# Mutating a nanobody against a YlxR family protein

The target was a YlxR family protein from Bacillota, possibly a single domain of it: MKKPVVRTCIACRQEKEKKQMLRIVRDKDGNIKLDFTGKASGRGAYICDDPACIEKCVRHKLIGRALNAPVSDEVYEYIAKEYAKSKN

The starting binder was a nanobody, numbered here sequentially rather than by an antibody scheme: DVQLVESGGGLVQAGGSLGLSCAASGTISSTDDMGWYRQAPGKQREMVATSINEDRTDYADSAKGRFTISRDNAKNTVYLQMNSLKPEDTAVYYCNYEKYGGLFRRRNYWGQGTQVTVSS

The predicted pose of the binder on its target:
Amino acid sequence: MKKPVVRTCIACRQEKEKKQMLRIVRDKDGNIKLDFTGKASGRGAYICDDPACIEKCVRHKLIGRALNAPVSDEVYEYIAKEYAKSKN
Amino acid sequence: DVQLVESGGGLVQAGGSLGLSCAASGTISSTDDMGWYRQAPGKQREMVATSINEDRTDYADSAKGRFTISRDNAKNTVYLQMNSLKPEDTAVYYCNYEKYGGLFRRRNYWGQGTQVTVSS
Repeated sequence: MKKPVVRTCIACRQEKEKKQMLRIVRDKDGNIKLDFTGKASGRGAYICDDPACIEKCVRHKLIGRALNAPVSDEVYEYIAKEYAKSKN
Repeated sequence: DVQLVESGGGLVQAGGSLGLSCAASGTISSTDDMGWYRQAPGKQREMVATSINEDRTDYADSAKGRFTISRDNAKNTVYLQMNSLKPEDTAVYYCNYEKYGGLFRRRNYWGQGTQVTVSS
């Protein structure tokens, strides 16, 4: 019996299957980006593929808390815009 | 779309305790934020405590160690337990509901406020 791989969303804190989630990764140069492949190198956190979770993440600066690293407001704006572009 | 019913305010002596509650109804979700803000006369409304999830909270520095926010998602109700109250805690306390409807669609809903007065 196969068990689904689950992750906890940094915004809503619900567990969901990893395939239903987006990965936020901090690469070796310290850049924060959405990892649509799931294969990018670096420390990662997971968030629901849900615009409400993305907005909550920006509102409370949840990436910095999840990765234990400072993350500027410009990065949060970038992440939100990248998400919006990925849905067009 | 969100209605808030607050209760629990009143007059209390310095050093005393007071509990506030606020029930939300309407178009609500357990993933939305609930919290407490306050506004003293002539000052801007300021955050006191926010329940981001069942397991994550933020407190204003002035509230840390004295105030405790808790949330009952089954009743869609948020509570603020205020201990060791000081005269400077005197304010109208507002329940806040912050709804996440999508990117750039965050909406704030406010209760009518409940007066807390701390006498010396």

All complexes were modeled and all binding outcomes predicted from them, not measured.

## 1. G102V

The mutation G102V, in the binder's CDR3, was predicted to be harmless but no improvement. Glycine had grazed target P51, A52 and E55, while valine grazed only E55. The pose shifted, trading contacts: binder E54 came to rest against target R13, for example, while binder D58 lost its salt bridge to target R65. The starting design remained the parent.

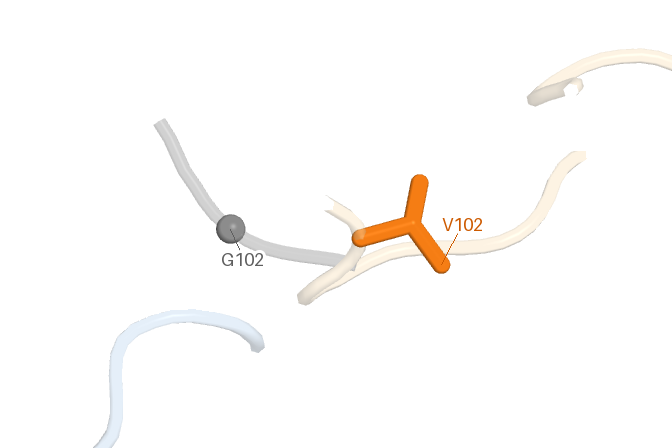
G102V, with the old binder laid onto the new pose, old side chain gray and new orange; target residues, blue in these close-ups, are too distant to appear. Here and below, any dashes link polar atoms that lie close in one sampled model; a bond that most other predictions lack is treated as absent in the text.

## 2. R106M

With R106M in CDR3, the candidate was expected to be a much weaker binder. Arginine had formed a salt bridge with target E55 and lain against target R59, despite their like charges. Methionine keeps a long, flexible chain but lacks the charged, hydrogen-bonding tip, which may have been what mattered. No reliable pose emerged, and the mutation was dropped.

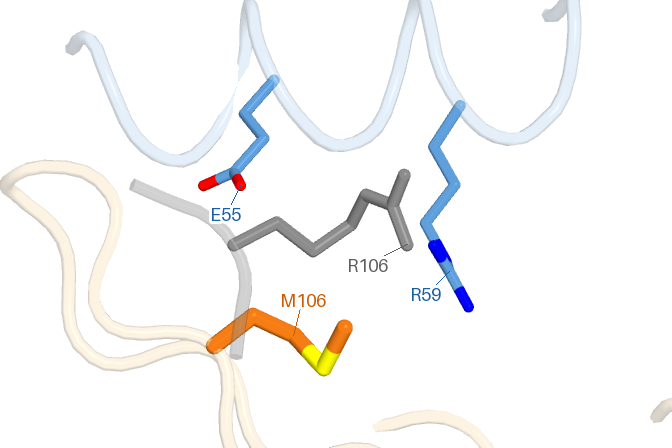
R106M beside target E55 and R59.

## 3. Y100K

Y100K, also in CDR3, was predicted to destabilize the complex severely. Tyrosine had rested on the target's helical residues A52, E55, K56 and R59 and hydrogen-bonded to H60. Lysine removed the broad ring and would bring a positive charge near target K56 and R59, both plausible liabilities. The candidate could not be placed with confidence, and tyrosine stayed.

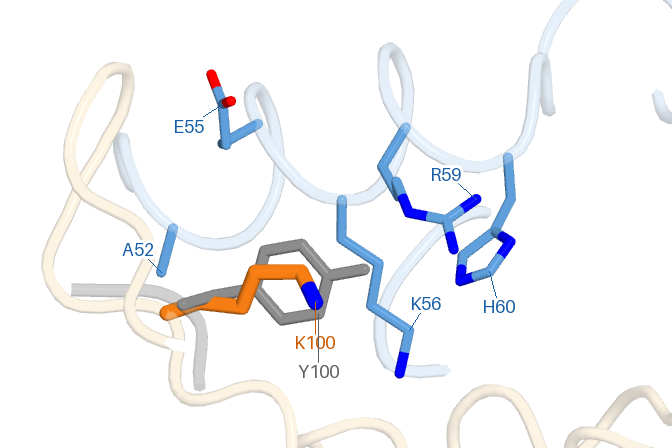
Y100K laid onto the parent's pose, with target A52, E55, K56, R59 and H60.

## 4. Y100N

The candidate carrying Y100N was predicted to bind far worse. It too lacked a dependable pose and was discarded. Asparagine is neutral and can form hydrogen bonds, but is probably too short to cover the helix and reach target H60 as tyrosine did. Charge repulsion alone therefore could not account for this position's sensitivity.

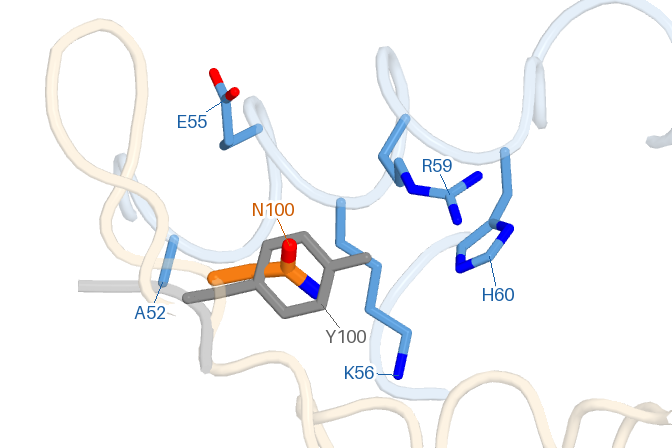
Y100N laid onto the parent's pose, with target A52, E55, K56, R59 and H60.

## 5. T31I

In CDR1, T31I was predicted to be helpful. Threonine had offered only a backbone hydrogen bond to target K56. Isoleucine kept that bond and also packed against target C12, A52, C53 and K56, where a loop meets a helix. Covering this largely nonpolar patch probably explained the gain.

Elsewhere, binder R56 moved away from the like-charged target R13 and hydrogen-bonded to the backbone of target H60. Binder N53 lost its bond to the backbone of target A11, and binder R106 its salt bridge to target E55. This candidate became the parent.

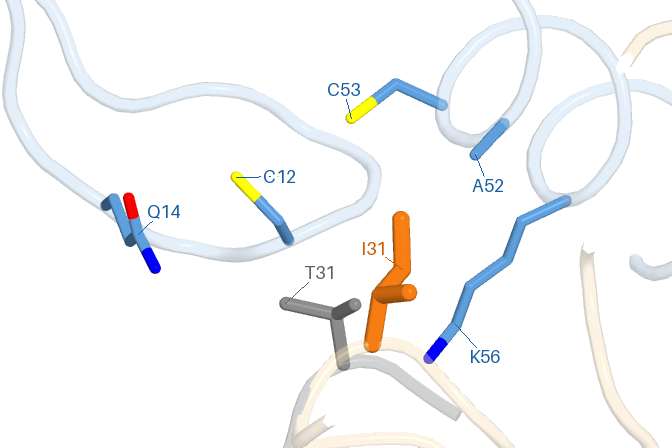
T31I among target C12, Q14, A52, C53 and K56.

## 6. D33N

The CDR1 mutation D33N was expected to hurt binding. Aspartate had made a salt bridge with target K56 while packing against and hydrogen-bonding to target H60. Asparagine, similar in size but neutral, hydrogen-bonded to both but gave up the ion pair and the packing. Although binder R106 recovered its salt bridge to target E55, the charge at position 33 apparently counted for more, and aspartate was retained.

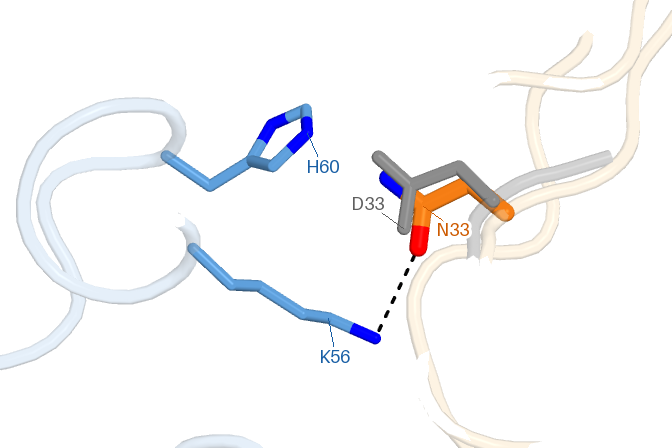
D33N with target K56 and H60.

## 7. Y100L

Y100L left the candidate predicted to bind worse than the parent. Leucine still packed on target A52, E55 and K56, but lost tyrosine's contact with R59 and hydrogen bond to H60. Binder F104 also lost its backbone bond to target E55. Leucine fared less badly than lysine or asparagine had in the earlier parent, suggesting that nonpolar bulk did part of the job and the hydroxyl-bearing ring completed it. The parent was unchanged.

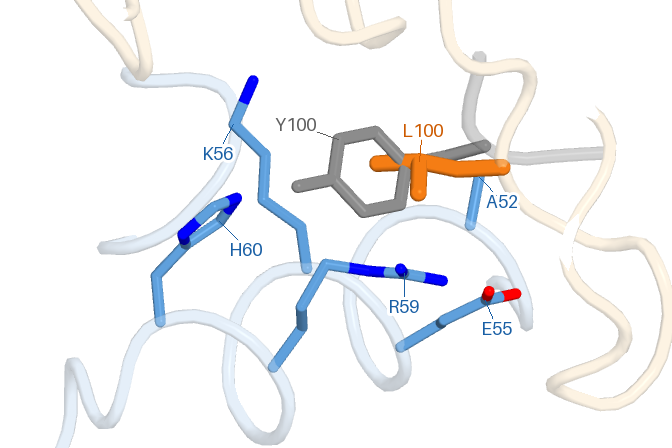
Y100L against target A52, E55, K56, R59 and H60.

## 8. I31D

The mutation I31D was predicted to be very harmful. The isoleucine had nestled against target C12, A52, C53 and K56, whereas the aspartate candidate had no trustworthy pose. Burying a carboxylate on that patch would cost it its surrounding water, probably too high a price even with a lysine nearby. This fitted the advantage of isoleucine over threonine, and isoleucine stayed.

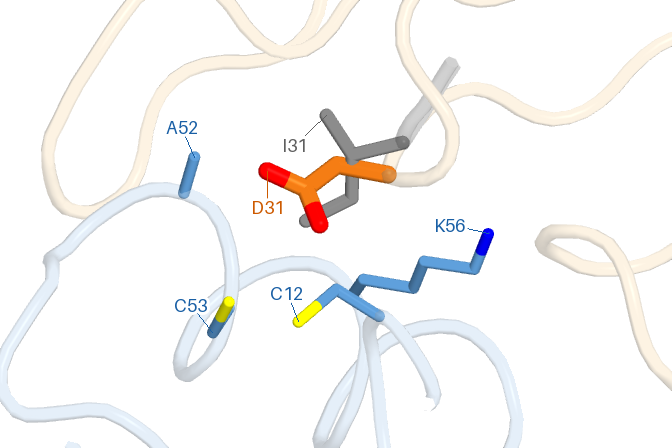
I31D laid onto the parent's pose, with target C12, A52, C53 and K56.

## 9. D32N

Next door in CDR1, D32N was expected to give a weaker binder. Aspartate had only brushed target K56, and asparagine made no consistent contact. So small a difference hardly explained the outcome, although the negative charge might have attracted the basic target surface from a distance. The mutation was not kept.

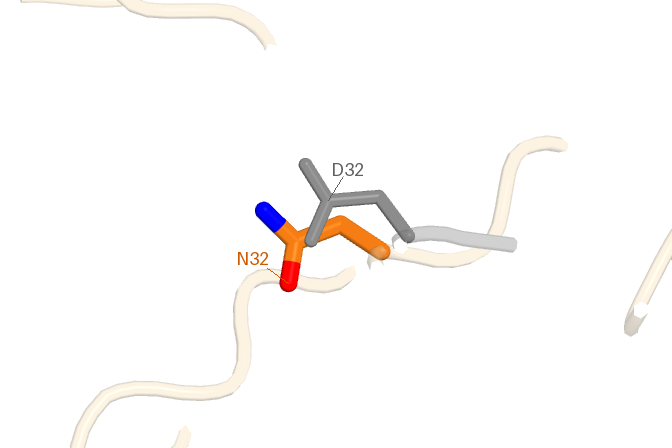
D32N, with no target residue close enough to be drawn.

## 10. D55Y

In CDR2, D55Y was predicted to leave binding about the same. Aspartate's salt bridge with R13, on a target strand, gave way to tyrosine packing against the same residue. Arginine can pair with a carboxylate or lie against an aromatic ring, and here the two seemed roughly interchangeable. With nothing gained, the parent kept aspartate.

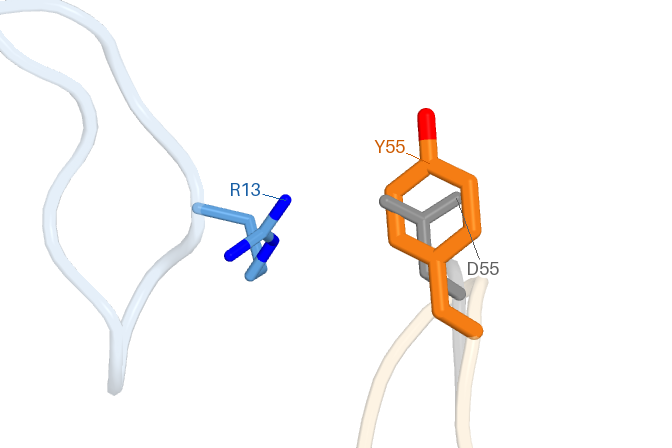
D55Y beside target R13.

## 11. R106W

R106W was predicted to destabilize the complex greatly. In this parent, arginine packed on target E55 and R59 and made a backbone hydrogen bond to E55. Tryptophan packed on K56 and R59 instead, and binder Y100 lost its hold on those same residues. New contacts, including a salt bridge from binder D33 to target R59, did not compensate.

The bulky ring seemed to disturb its neighbors. Since methionine had also fared badly, arginine's combination of slender chain and charged tip probably suited the site. It was retained.

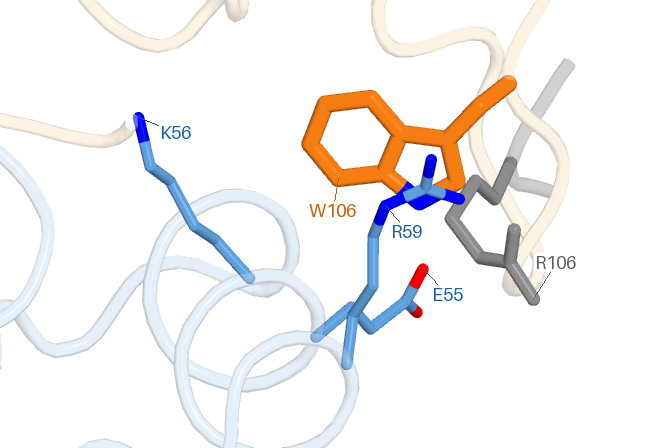
R106W with target E55, K56 and R59.

## 12. F104Y

The CDR3 mutation F104Y was expected to help binding. Phenylalanine had contributed a backbone hydrogen bond to target E55. Tyrosine preserved it and added packing against A80, in a later target helix, while binder R106 regained its salt bridge to target E55. The slightly longer side chain may have seated the loop better, though the two gains could not be separated. This candidate became the parent.

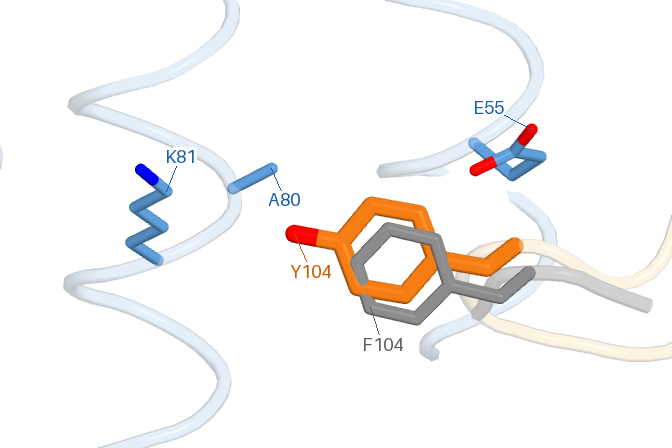
F104Y near target E55, A80 and K81.

## 13. G101L

With G101L in CDR3, the candidate was predicted to bind better. Neither glycine nor leucine touched the target consistently, so the contacts offered no explanation. Replacing a flexible glycine might have steadied the loop that presents binder Y100, L103 and Y104, but that was conjecture. The mutation joined T31I and F104Y in the new parent.

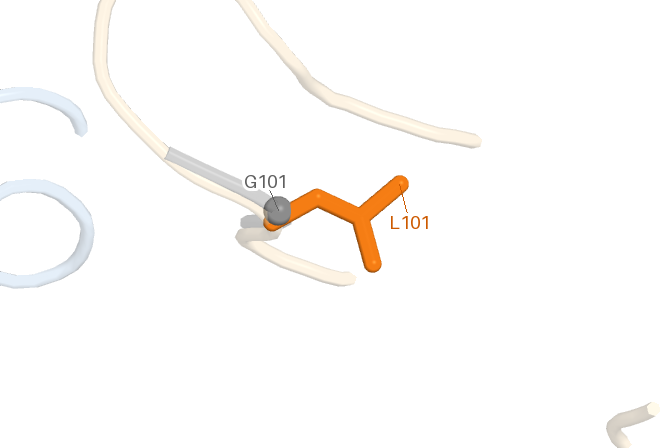
G101L, with no target residue near enough to be shown.

## 14. E98I

E98I, near the start of CDR3, was predicted to be harmful. Glutamate had formed a salt bridge with target R59, which isoleucine only skimmed. The loss suggested that this site called for a complementary charge, unlike the nonpolar patch that isoleucine suited at binder position 31. Glutamate stayed.

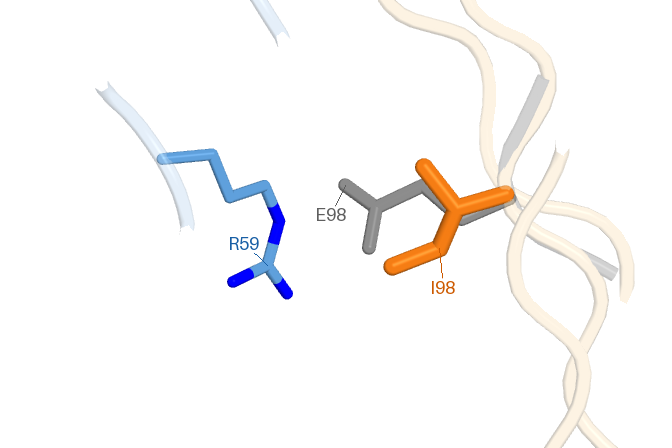
E98I beside target R59.

## 15. L103P

The CDR3 mutation L103P was expected to produce a far weaker binder. Leucine had packed against target I54 and A84, a nonpolar surface shared between helices. Proline lay against target P51 and Y83 instead. Its short ring probably could not fill leucine's place, and its constrained backbone may also have distorted the loop. The candidate was set aside.

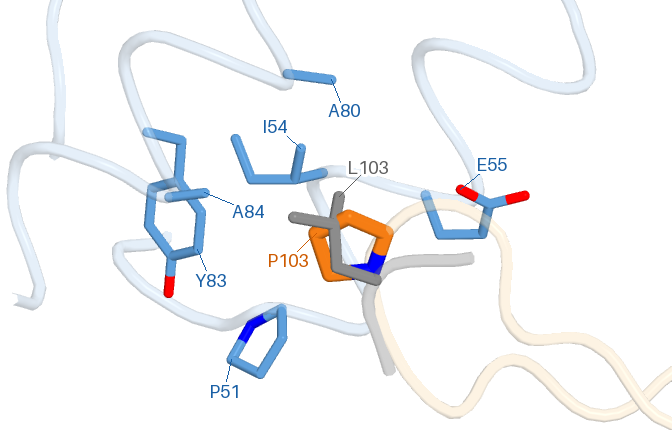
L103P among target P51, I54, E55, A80, Y83 and A84.

## 16. D32Y

D32Y in CDR1 was predicted to make binding worse. Where aspartate had barely reached target K56, the tyrosine residue made a backbone hydrogen bond to it, but binder I31 lost its own bond to that lysine. Binder R56 also stopped packing on target R65. Both asparagine and tyrosine removed the negative charge at position 32, so a role in long-range attraction or loop shape remained plausible. The parent kept aspartate.

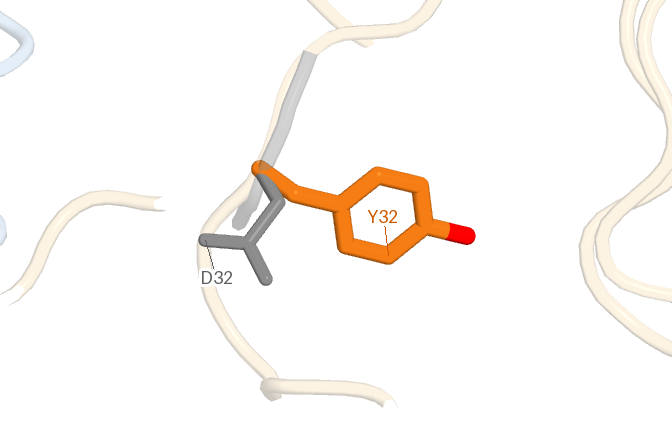
D32Y, with no target residue within drawing range.

## 17. S30N

The CDR1 mutation S30N was predicted to be harmless, with no clear benefit. Serine had made glancing contact with target Q14, and asparagine made no lasting contact at all. This position seemed to lie at the rim of the interface, where exchanging small polar residues mattered little. The parent stood.

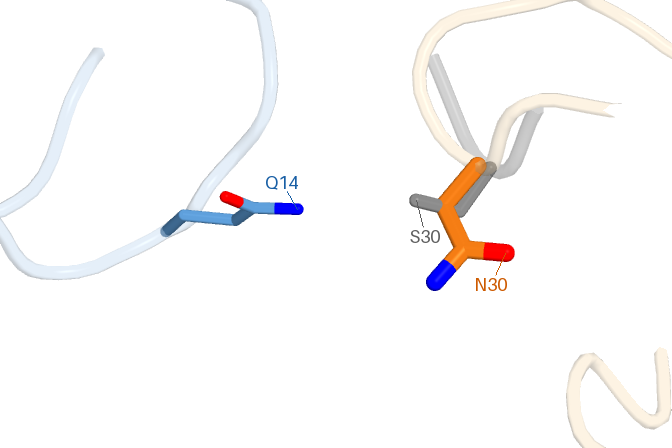
S30N near target Q14.

## 18. D33G

For D33G, the candidate was predicted to bind much worse, and no convincing pose was found. Glycine removed the side chain that had formed a salt bridge with target K56 and both packed on and hydrogen-bonded to H60. It may also have loosened CDR1. The milder loss with asparagine suggested that hydrogen bonding and charge each contributed. The mutation was discarded.

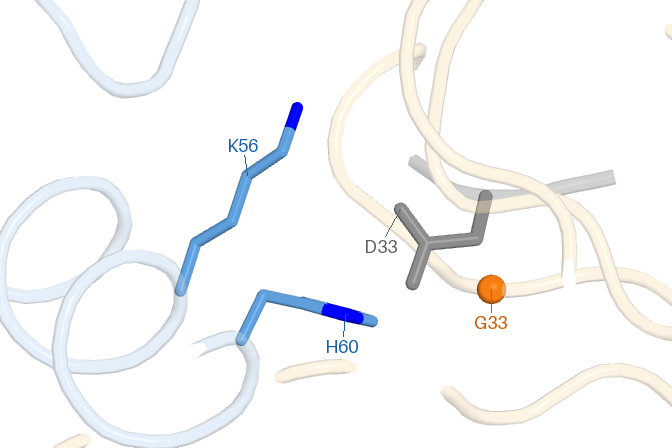
D33G with target K56 and H60.

## The final design

The best design carried T31I, G101L and F104Y. It had a confidently modeled interface and was predicted to bind far better than the starting nanobody.

Its sequence was: DVQLVESGGGLVQAGGSLGLSCAASGTISSIDDMGWYRQAPGKQREMVATSINEDRTDYADSAKGRFTISRDNAKNTVYLQMNSLKPEDTAVYYCNYEKYLGLYRRRNYWGQGTQVTVSS

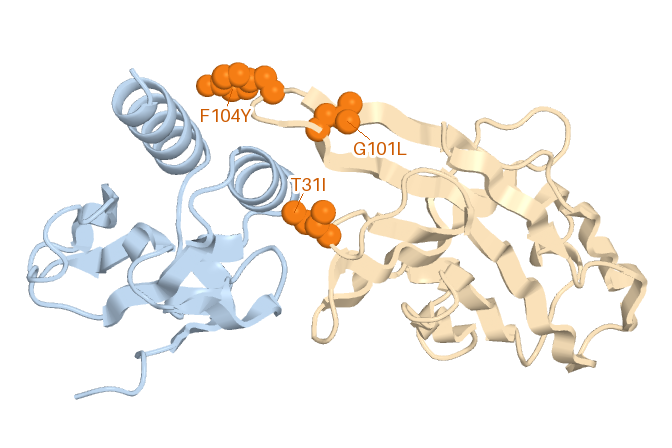
The final complex, with the target pale blue, the binder pale orange and side chains that differ from the start as orange spheres.

## What this target wants from a binder

The predictions favored a binder that covered the target's helical face from A52 to H60 with a mixture of packing and paired charges. Tyrosine at binder position 100 spanned that face and hydrogen-bonded to H60. Around it, the models preferred aspartate at 33 for target K56 and H60, glutamate at 98 for target R59, and arginine at 106 for target E55.

On the flanks, they favored a nonpolar isoleucine at binder position 31 against target C12, A52 and C53, leucine at 103 against target I54 and A84, and tyrosine at 104 reaching target A80. Leucine at 101 and aspartate at 32 were also preferred, although neither made substantial contact. Binder positions 30, 55 and 102 tolerated the single substitution each received.

The changes to avoid, by these predictions, were putting an acid on the nonpolar patch at binder position 31, removing the charges at 32, 33, 98 or 106, giving up the tyrosine at 100, and placing proline at 103.